# Side-chain replacements in a minibinder against a bacterial sulfurtransferase

Target sulfurtransferase sequence: MLALLLLVLAAPACGQSSPPIAASGTAYRPDQYPNGRFLVNVDWLAAHLDDPSIRIIDLSPLADYRSGHIPGASHAWWQDTIEIHNDTYGMLVNEEGRAKLIREAGITPDTTVVLYDASGGRFAARFLWVLNAIGFDHAAILNGGRQAWQAAGHAFVRDTPAIAPGTLEQRLNYDVLISADTLREHLHDASIAIVDSRTPEEQHETWFDKLRIGRIPGAVTIPATELVQAGSVPYYADPQQLRQRFIDNGITPEKTVVVYGQHGTLAAQTYVVLRLLGYPSVKVYDGSWAEWGARDDLPIEPLPGQAGAGKGG

Starting sequence of the 70-residue binder: DEEKRQRRVAYLEIFMLAERVANGDEEAEEKLEEAIKEFIERGFGTPKELIEEMKENGGPVEVVKRILRK

In silico complex, binder last:
Amino acid sequence: MLALLLLVLAAPACGQSSPPIAASGTAYRPDQYPNGRFLVNVDWLAAHLDDPSIRIIDLSPLADYRSGHIPGASHAWWQDTIEIHNDTYGMLVNEEGRAKLIREAGITPDTTVVLYDASGGRFAARFLWVLNAIGFDHAAILNGGRQAWQAAGHAFVRDTPAIAPGTLEQRLNYDVLISADTLREHLHDASIAIVDSRTPEEQHETWFDKLRIGRIPGAVTIPATELVQAGSVPYYADPQQLRQRFIDNGITPEKTVVVYGQHGTLAAQTYVVLRLLGYPSVKVYDGSWAEWGARDDLPIEPLPGQAGAGKGG
Amino acid sequence: DEEKRQRRVAYLEIFMLAERVANGDEEAEEKLEEAIKEFIERGFGTPKELIEEMKENGGPVEVVKRILRK
């Protein structure tokens, strides 16, 4: 009888199963997302560095790009995707600016674009959304960005590739963008869900008292910074946990989901995550709080737990 | 009203240029210097007010401070 207990105590010494997946540093595979075509992992990109149909674009700070980048990567500035329209910061850049982005990145109808940054994916996400907004959907984000490439021990280079000018003709895709006036008309539409992607810090910015403190009526706050893993490599979070978080907040796939932020990048991150999760109808309200918070004719609601009066702009 | 709008546009241009400089765009530094100089000369704000607003909006304060020390 006692000999069986001794055997059990010795049995797990060899052939130990893998430890549980750590919360930080887990690269979920693209096929673990319902719509993983917007995502590539480091191993895939490393195997495709010499594919001439692939354009790699580094959205990290220019100083970081110059210190080293993924082989074949060109640099783009995320701020080249925005303009100041009247007194609203962060609006989608005009047609000439979009044409310049296409030309400089070397994007053709046959190109596959891989985007990465060093900032948790938000600048790469902005660029991906802009490409979708001009009718180009052959773009993906490198999961975990520059940090993932470095953590895998792959080489960085300093040479700037020669890029033939891109030839893609743009066509605005209104399936992925929405105006303030259209969103206002649909605030009571039960088939619309609204996500505020702002951080708590951004929700209290007033910009010379221009911006009111609040959010779009009916919005749910899900900070886009929480959609990637904490730690040294900002991989996208667990797809089942991401989906559950949106569903628990009433953000469900049968709705059109409108995402907004402060002024351009965090809304695009939420857009990418919802697309990865297979949400079929996701729009970025690009004017975001920079526009809505400043327009007195647009309704607002208080932030949850908002204490005392803030100044409105 | 129009002056308030012009001040906001001028501030946003400084914010955007300062972020470009913080990103390593050396060519934007001269434009940033001129934009800050014009902002102050037009009476849109003091150097201290500009720094305080930049802090509140999460802007690249150290870049702007460096330019102001010139």

The site on the target combines aromatic residues (W77, Y89, W207, F208) and I84 with polar and charged ones (Q79, D80, D87, K210). Helix 1 of the binder runs across it, from R5 and R8 beside target D87 to N23 beside target P61 and L62. Binder F39 in helix 2 rests against target F208, and E53 in helix 3 hydrogen-bonds to the target backbone at W207 and F208.

All structures and binding outcomes described here are computed predictions, not measurements. Each trial makes a replacement in the template, the best design so far, and is compared with it.

## Trial 1: I40R

Binder I40, in helix 2, has no lasting contact with the target. Replacing it with arginine leaves predicted binding essentially unchanged, and the template keeps I40. The arginine does not engage the target either, probably because the position lies outside the interface.

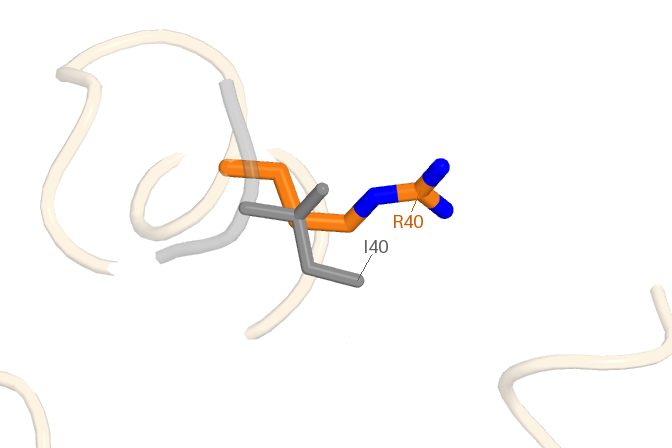
I40R, with the old side chain in gray and the new in orange; target residues, blue in other close-ups, are too distant to be drawn. These views use one predicted model apiece and draw its polar contacts as dashes; the text goes by what most predictions agree on, which may be fewer bonds.

## Trial 2: G58R

G58 lies in a binder loop and makes no consistent target contact. Arginine here is predicted to improve binding, and G58R enters the template. R58 lies against target E201 and forms a salt bridge with E205. The gain plausibly comes from extending a positive charge toward acidic residues that glycine cannot reach.

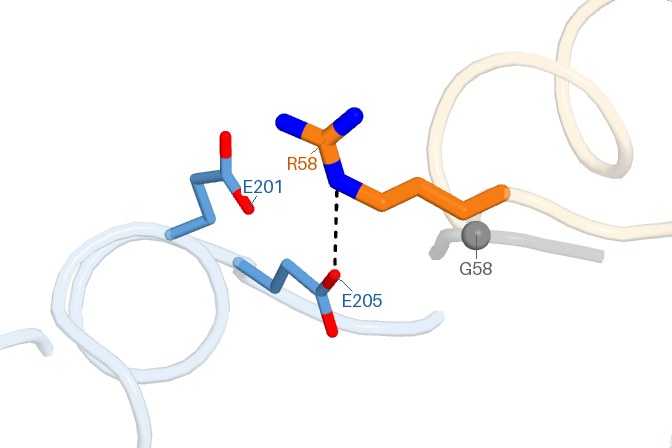
G58R with target E201 and E205.

## Trial 3: L12Q

Glutamine replaces L12 in binder helix 1, a leucine nestled among target I84, Y89, W207 and F208. The replacement is predicted to impair binding severely, so L12 stays. The variant has no reliable bound arrangement from which to read contacts. In this template, the amide may lack the well-placed hydrogen-bond partners needed to offset its burial.

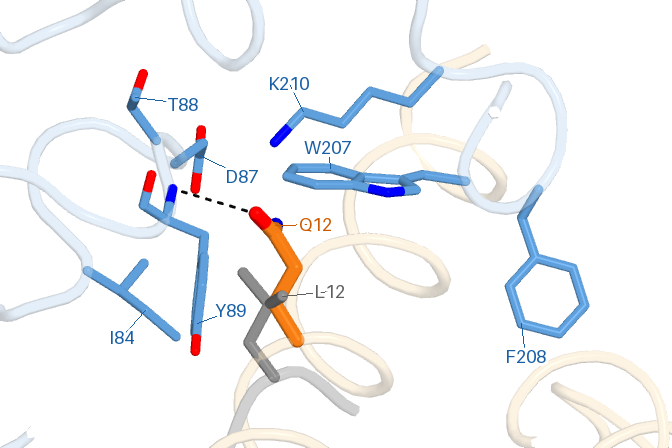
L12Q with target residues including I84, D87, Y89, W207 and K210.

## Trial 4: E19N

Binder E19, in helix 1, hydrogen-bonds to target Q79 and Y89. Asparagine in its place is predicted to impair binding and is not kept. N19 only grazes Q79, which suggests that the shorter, neutral side chain cannot span the distance to glutamate's partners.

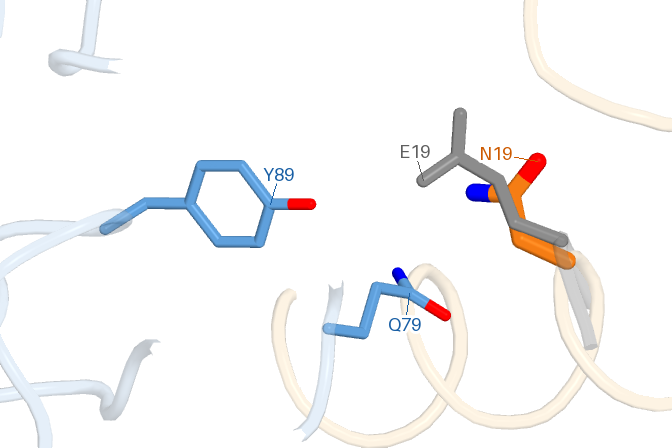
E19N with target Q79 and Y89.

## Trial 5: N57W

Tryptophan replaces N57, which sits in binder helix 3 against target W207 and F208. Predicted binding is greatly impaired, and the template retains N57. The variant cannot be placed on the target with confidence. Although aromatic rings often pair well, an indole may be too bulky for the space that asparagine occupies.

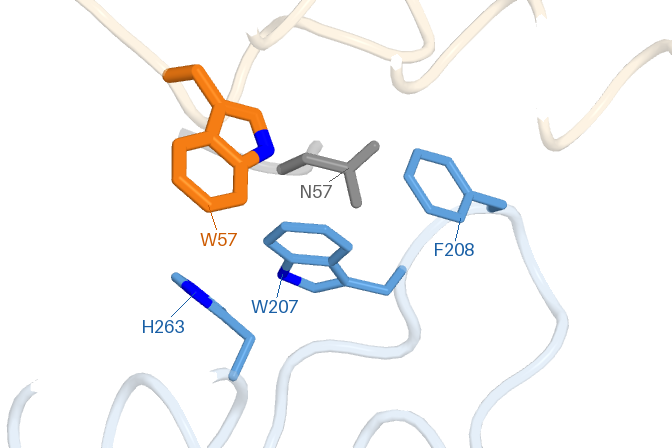
N57W laid onto the template's pose, with target W207, F208 and H263.

## Trial 6: L12I

Binder L12, in contact with target I84, Y89, W207 and F208, becomes its isomer isoleucine. This is predicted to impair binding sharply, and leucine remains. No dependable complex emerges. Since the two residues are similar in size and hydrophobicity, shape is the likely cause: isoleucine branches next to the backbone, leucine one carbon farther out.

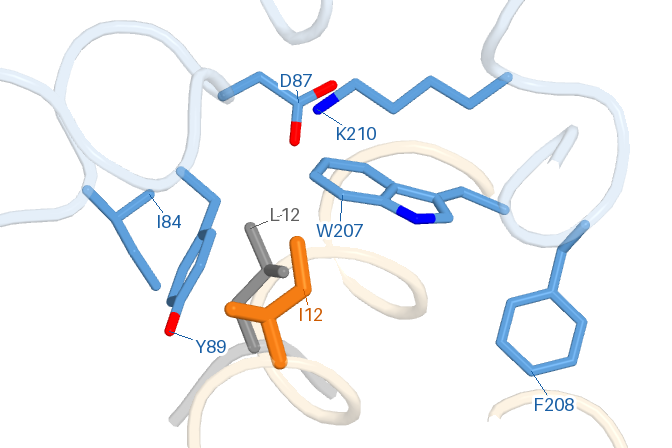
L12I with target I84, D87, Y89, W207, F208 and K210.

## Trial 7: L12T

Threonine takes the place of binder L12 amid target I84, Y89, W207 and F208. A large impairment of binding is predicted, so the template stands. The binder's placement becomes uncertain. Threonine branches as isoleucine does and is also shorter and more polar, so it probably fills leucine's space poorly.

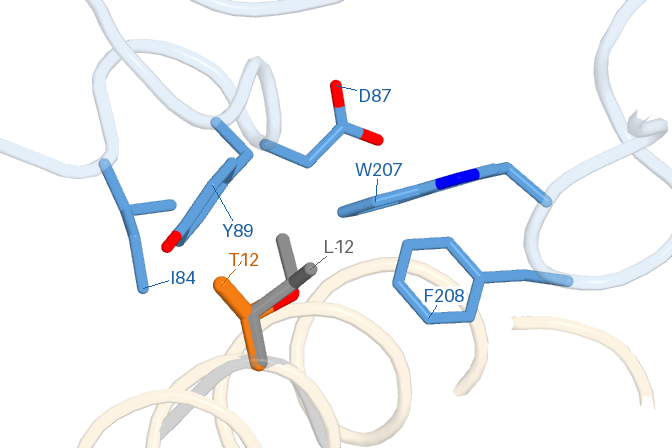
L12T laid onto the template's pose, with target I84, D87, Y89, W207 and F208.

## Trial 8: R20K

R20, in binder helix 1, leans on target W77 and forms a salt bridge with D80. Replacement by lysine is predicted to impair binding heavily, and R20 is retained. The resulting complex is too uncertain to interpret. Positive charge alone appears insufficient; arginine's reach and flat guanidinium group may let it meet a ring and a carboxylate at once.

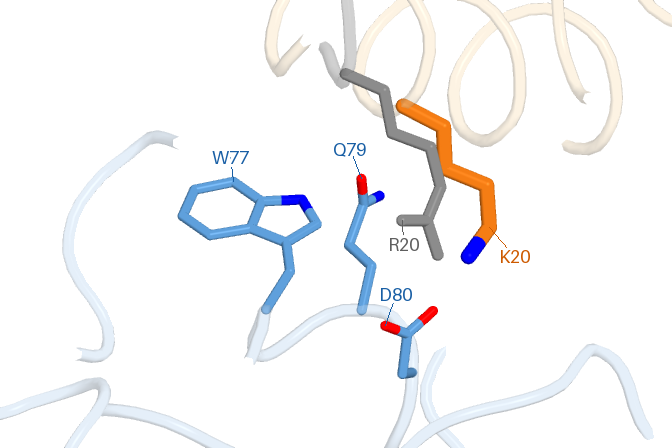
R20K with target W77, Q79 and D80.

## Trial 9: L12F

Phenylalanine replaces binder L12, which touches target I84, Y89, W207 and F208. The replacement is predicted to impair binding and is dropped. F12 still meets I84, Y89 and W207 but not F208, and binder R8 no longer lies against target D87. The ring seems hydrophobic enough to preserve the complex, while its bulk may shift the helix.

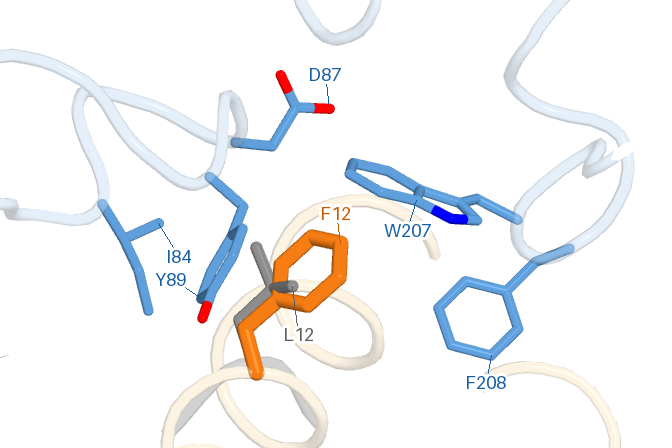
L12F with target I84, D87, Y89, W207 and F208.

## Trial 10: Y11F

Binder Y11, in helix 1, rests on target F208, and phenylalanine removes only its hydroxyl. Predicted binding is about the same, so the template keeps Y11. F11 maintains the F208 contact, suggesting that the ring is what matters. Elsewhere, binder R7 gains contact with target F208 and binder N57 hydrogen-bonds to target W207, while binder R58 loses contact with target E201.

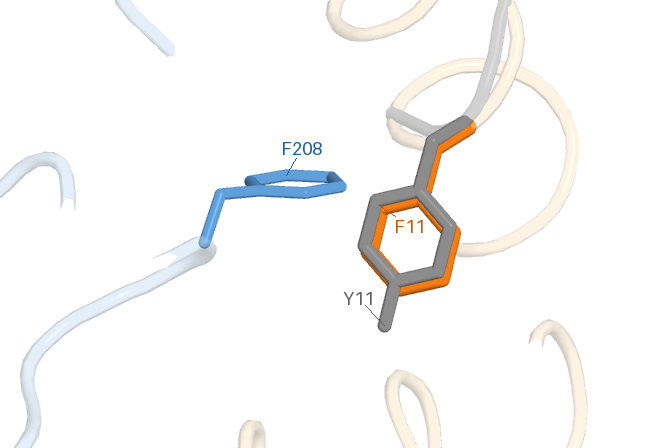
Y11F with target F208.

## Trial 11: L12N

Asparagine replaces binder L12 within the cluster of target I84, Y89, W207 and F208. It is predicted to impair binding strongly and is not carried forward. No trustworthy docked structure results. A short amide probably gives up leucine's nonpolar contact without reaching polar partners in return.

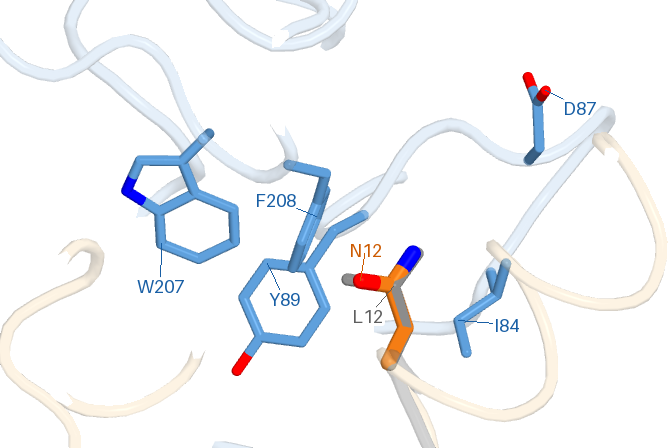
L12N laid onto the template's pose, with target I84, D87, Y89, W207 and F208.

## Trial 12: L12R

Binder L12, bordered by target I84, Y89, W207 and F208, becomes arginine. Binding is predicted to be far weaker, and the template is unchanged. Where the variant sits is unresolved, but a long, charged side chain is likely hard to accommodate among these largely nonpolar neighbors.

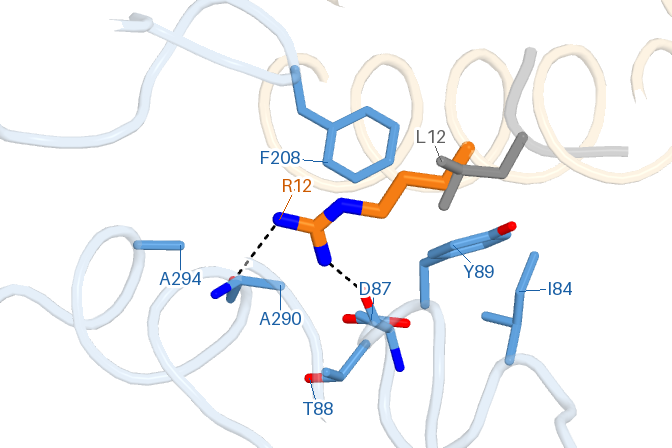
L12R with target residues including I84, D87, T88, Y89 and F208.

## Trial 13: N23D

N23, in binder helix 1, touches target P61 and W77, and its backbone hydrogen-bonds to those of target L62 and A63. Aspartate here is predicted to improve binding, and N23D joins G58R in the template.

D23 keeps the P61, W77 and L62 interactions, loses the A63 bond, and adds hydrogen bonds to target W78 and Q79. The carboxylate, a strong acceptor, probably suits these donors better than the amide does.

Contacts also change along the helix. Binder E19 gains contact with target W78 and a backbone hydrogen bond to Q79. Binder R5 takes over the salt bridge to target D87 as R8 releases that residue, and binder L12 loses contact with target I84.

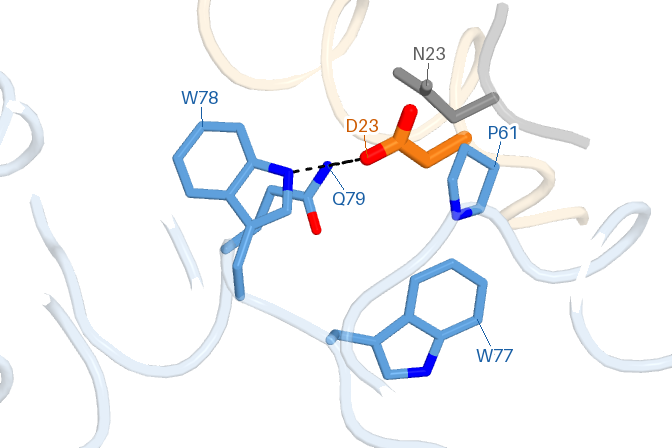
N23D with target P61, W77, W78 and Q79.

## Trial 14: F15Y

Tyrosine adds a hydroxyl to F15, which lies in binder helix 1 against target Y89 and W207. The predicted effect on binding is neutral, and F15 stays. Y15 touches the same residues, so the hydroxyl appears to be tolerated without finding a partner.

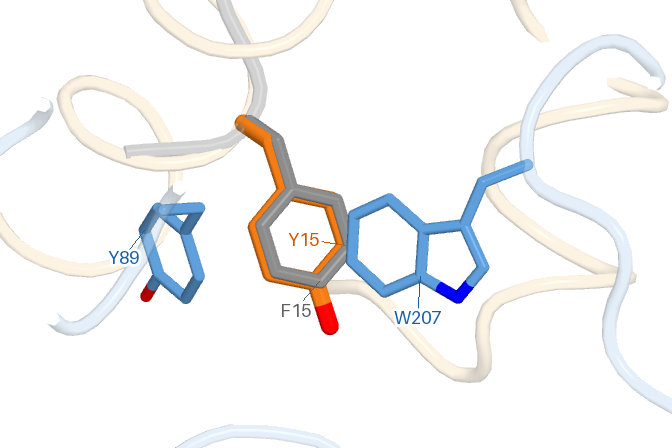
F15Y with target Y89 and W207.

## Trial 15: D23H

Histidine replaces binder D23, which contacts target P61 and W77 and hydrogen-bonds to W78, Q79 and the L62 backbone. This is predicted to impair binding greatly, and the template keeps D23.

H23 returns to the contact pattern of asparagine, regaining the A63 backbone bond but losing the bonds to W78 and Q79. The contacts that binder R5 and E19 gained with aspartate also vanish, although binder L12 and R20 again touch target I84 and W77, respectively. Loss of the carboxylate is the likely cause, perhaps compounded by the bulk of the ring.

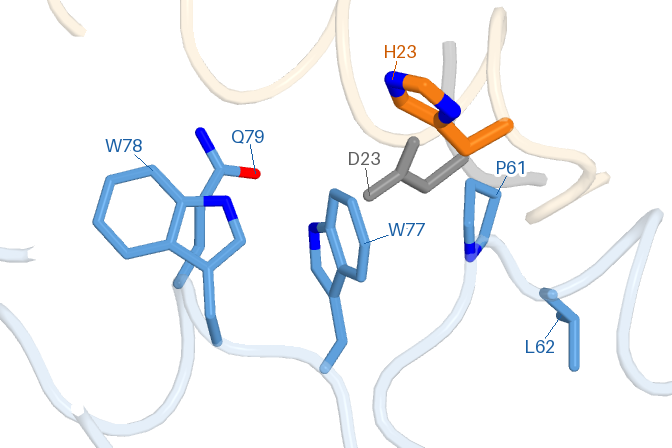
D23H with target P61, L62, W77, W78 and Q79.

## Trial 16: L12Q

Glutamine replaces binder L12, which in the current template touches target Y89 and W207. The replacement is predicted to improve binding and is adopted.

Q12 lies against target I84, Y89 and W207, and hydrogen-bonds to K210 and to the backbone of D87 and Y89. Binder R8 also gains hydrogen bonds to the target backbone at F208 and D209.

The same replacement severely impairs predicted binding in trial 3, and the two templates differ only by N23D. Aspartate may reseat helix 1 so that the glutamine amide reaches polar partners while its methylene groups maintain nonpolar contact.

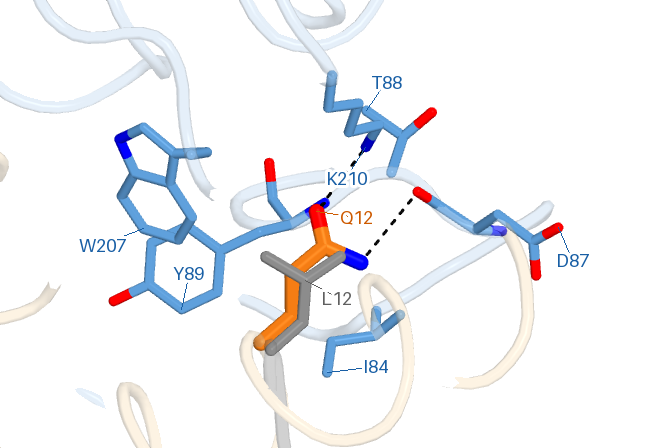
L12Q with target I84, D87, T88, Y89, W207 and K210.

## The final design

The best design carries L12Q, N23D and G58R, and is predicted to bind far better than the starting design, with a confidently modelled interface.

Final sequence: DEEKRQRRVAYQEIFMLAERVADGDEEAEEKLEEAIKEFIERGFGTPKELIEEMKENRGPVEVVKRILRK

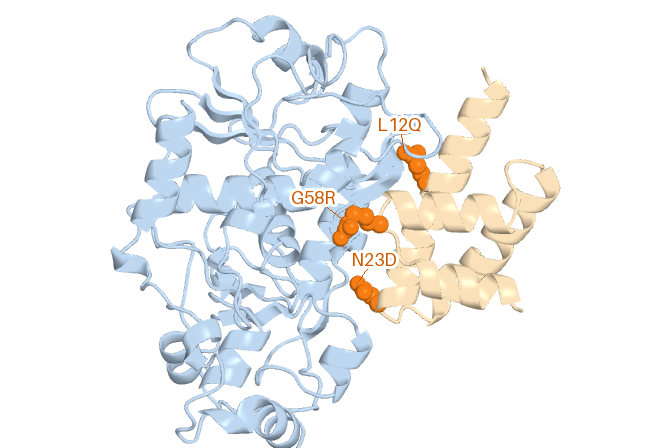
The final complex, with the target in pale blue, the binder in pale orange and the side chains that differ from the start as orange spheres.

## What this target wants from a binder

The predictions favor an interface carried by binder helix 1. Aspartate at 23 hydrogen-bonds to target W78 and Q79, glutamate at 19 reaches Q79 and Y89, and arginine at 20 pairs with D80. Rings at 11 and 15 cover target Y89, W207 and F208, with phenylalanine and tyrosine serving about equally. Binder F39 and E53 also meet the W207–F208 loop, though neither is varied. Arginine is favored over glycine at 58, but its contacts with target E201 and E205 do not persist in the final complex, so its role there is uncertain.

Binder position 12 depends on context: alongside N23, leucine is favored over every alternative tried, whereas alongside D23 glutamine does better. The predictions disfavor isoleucine, threonine, asparagine, arginine and, less strongly, phenylalanine at 12, all tested only with N23. They also disfavor asparagine at 19, lysine at 20, histidine at 23 and tryptophan at 57. On this surface, they reward side chains whose shape and reach match specific partners, beyond simply having a suitable charge or hydrophobicity.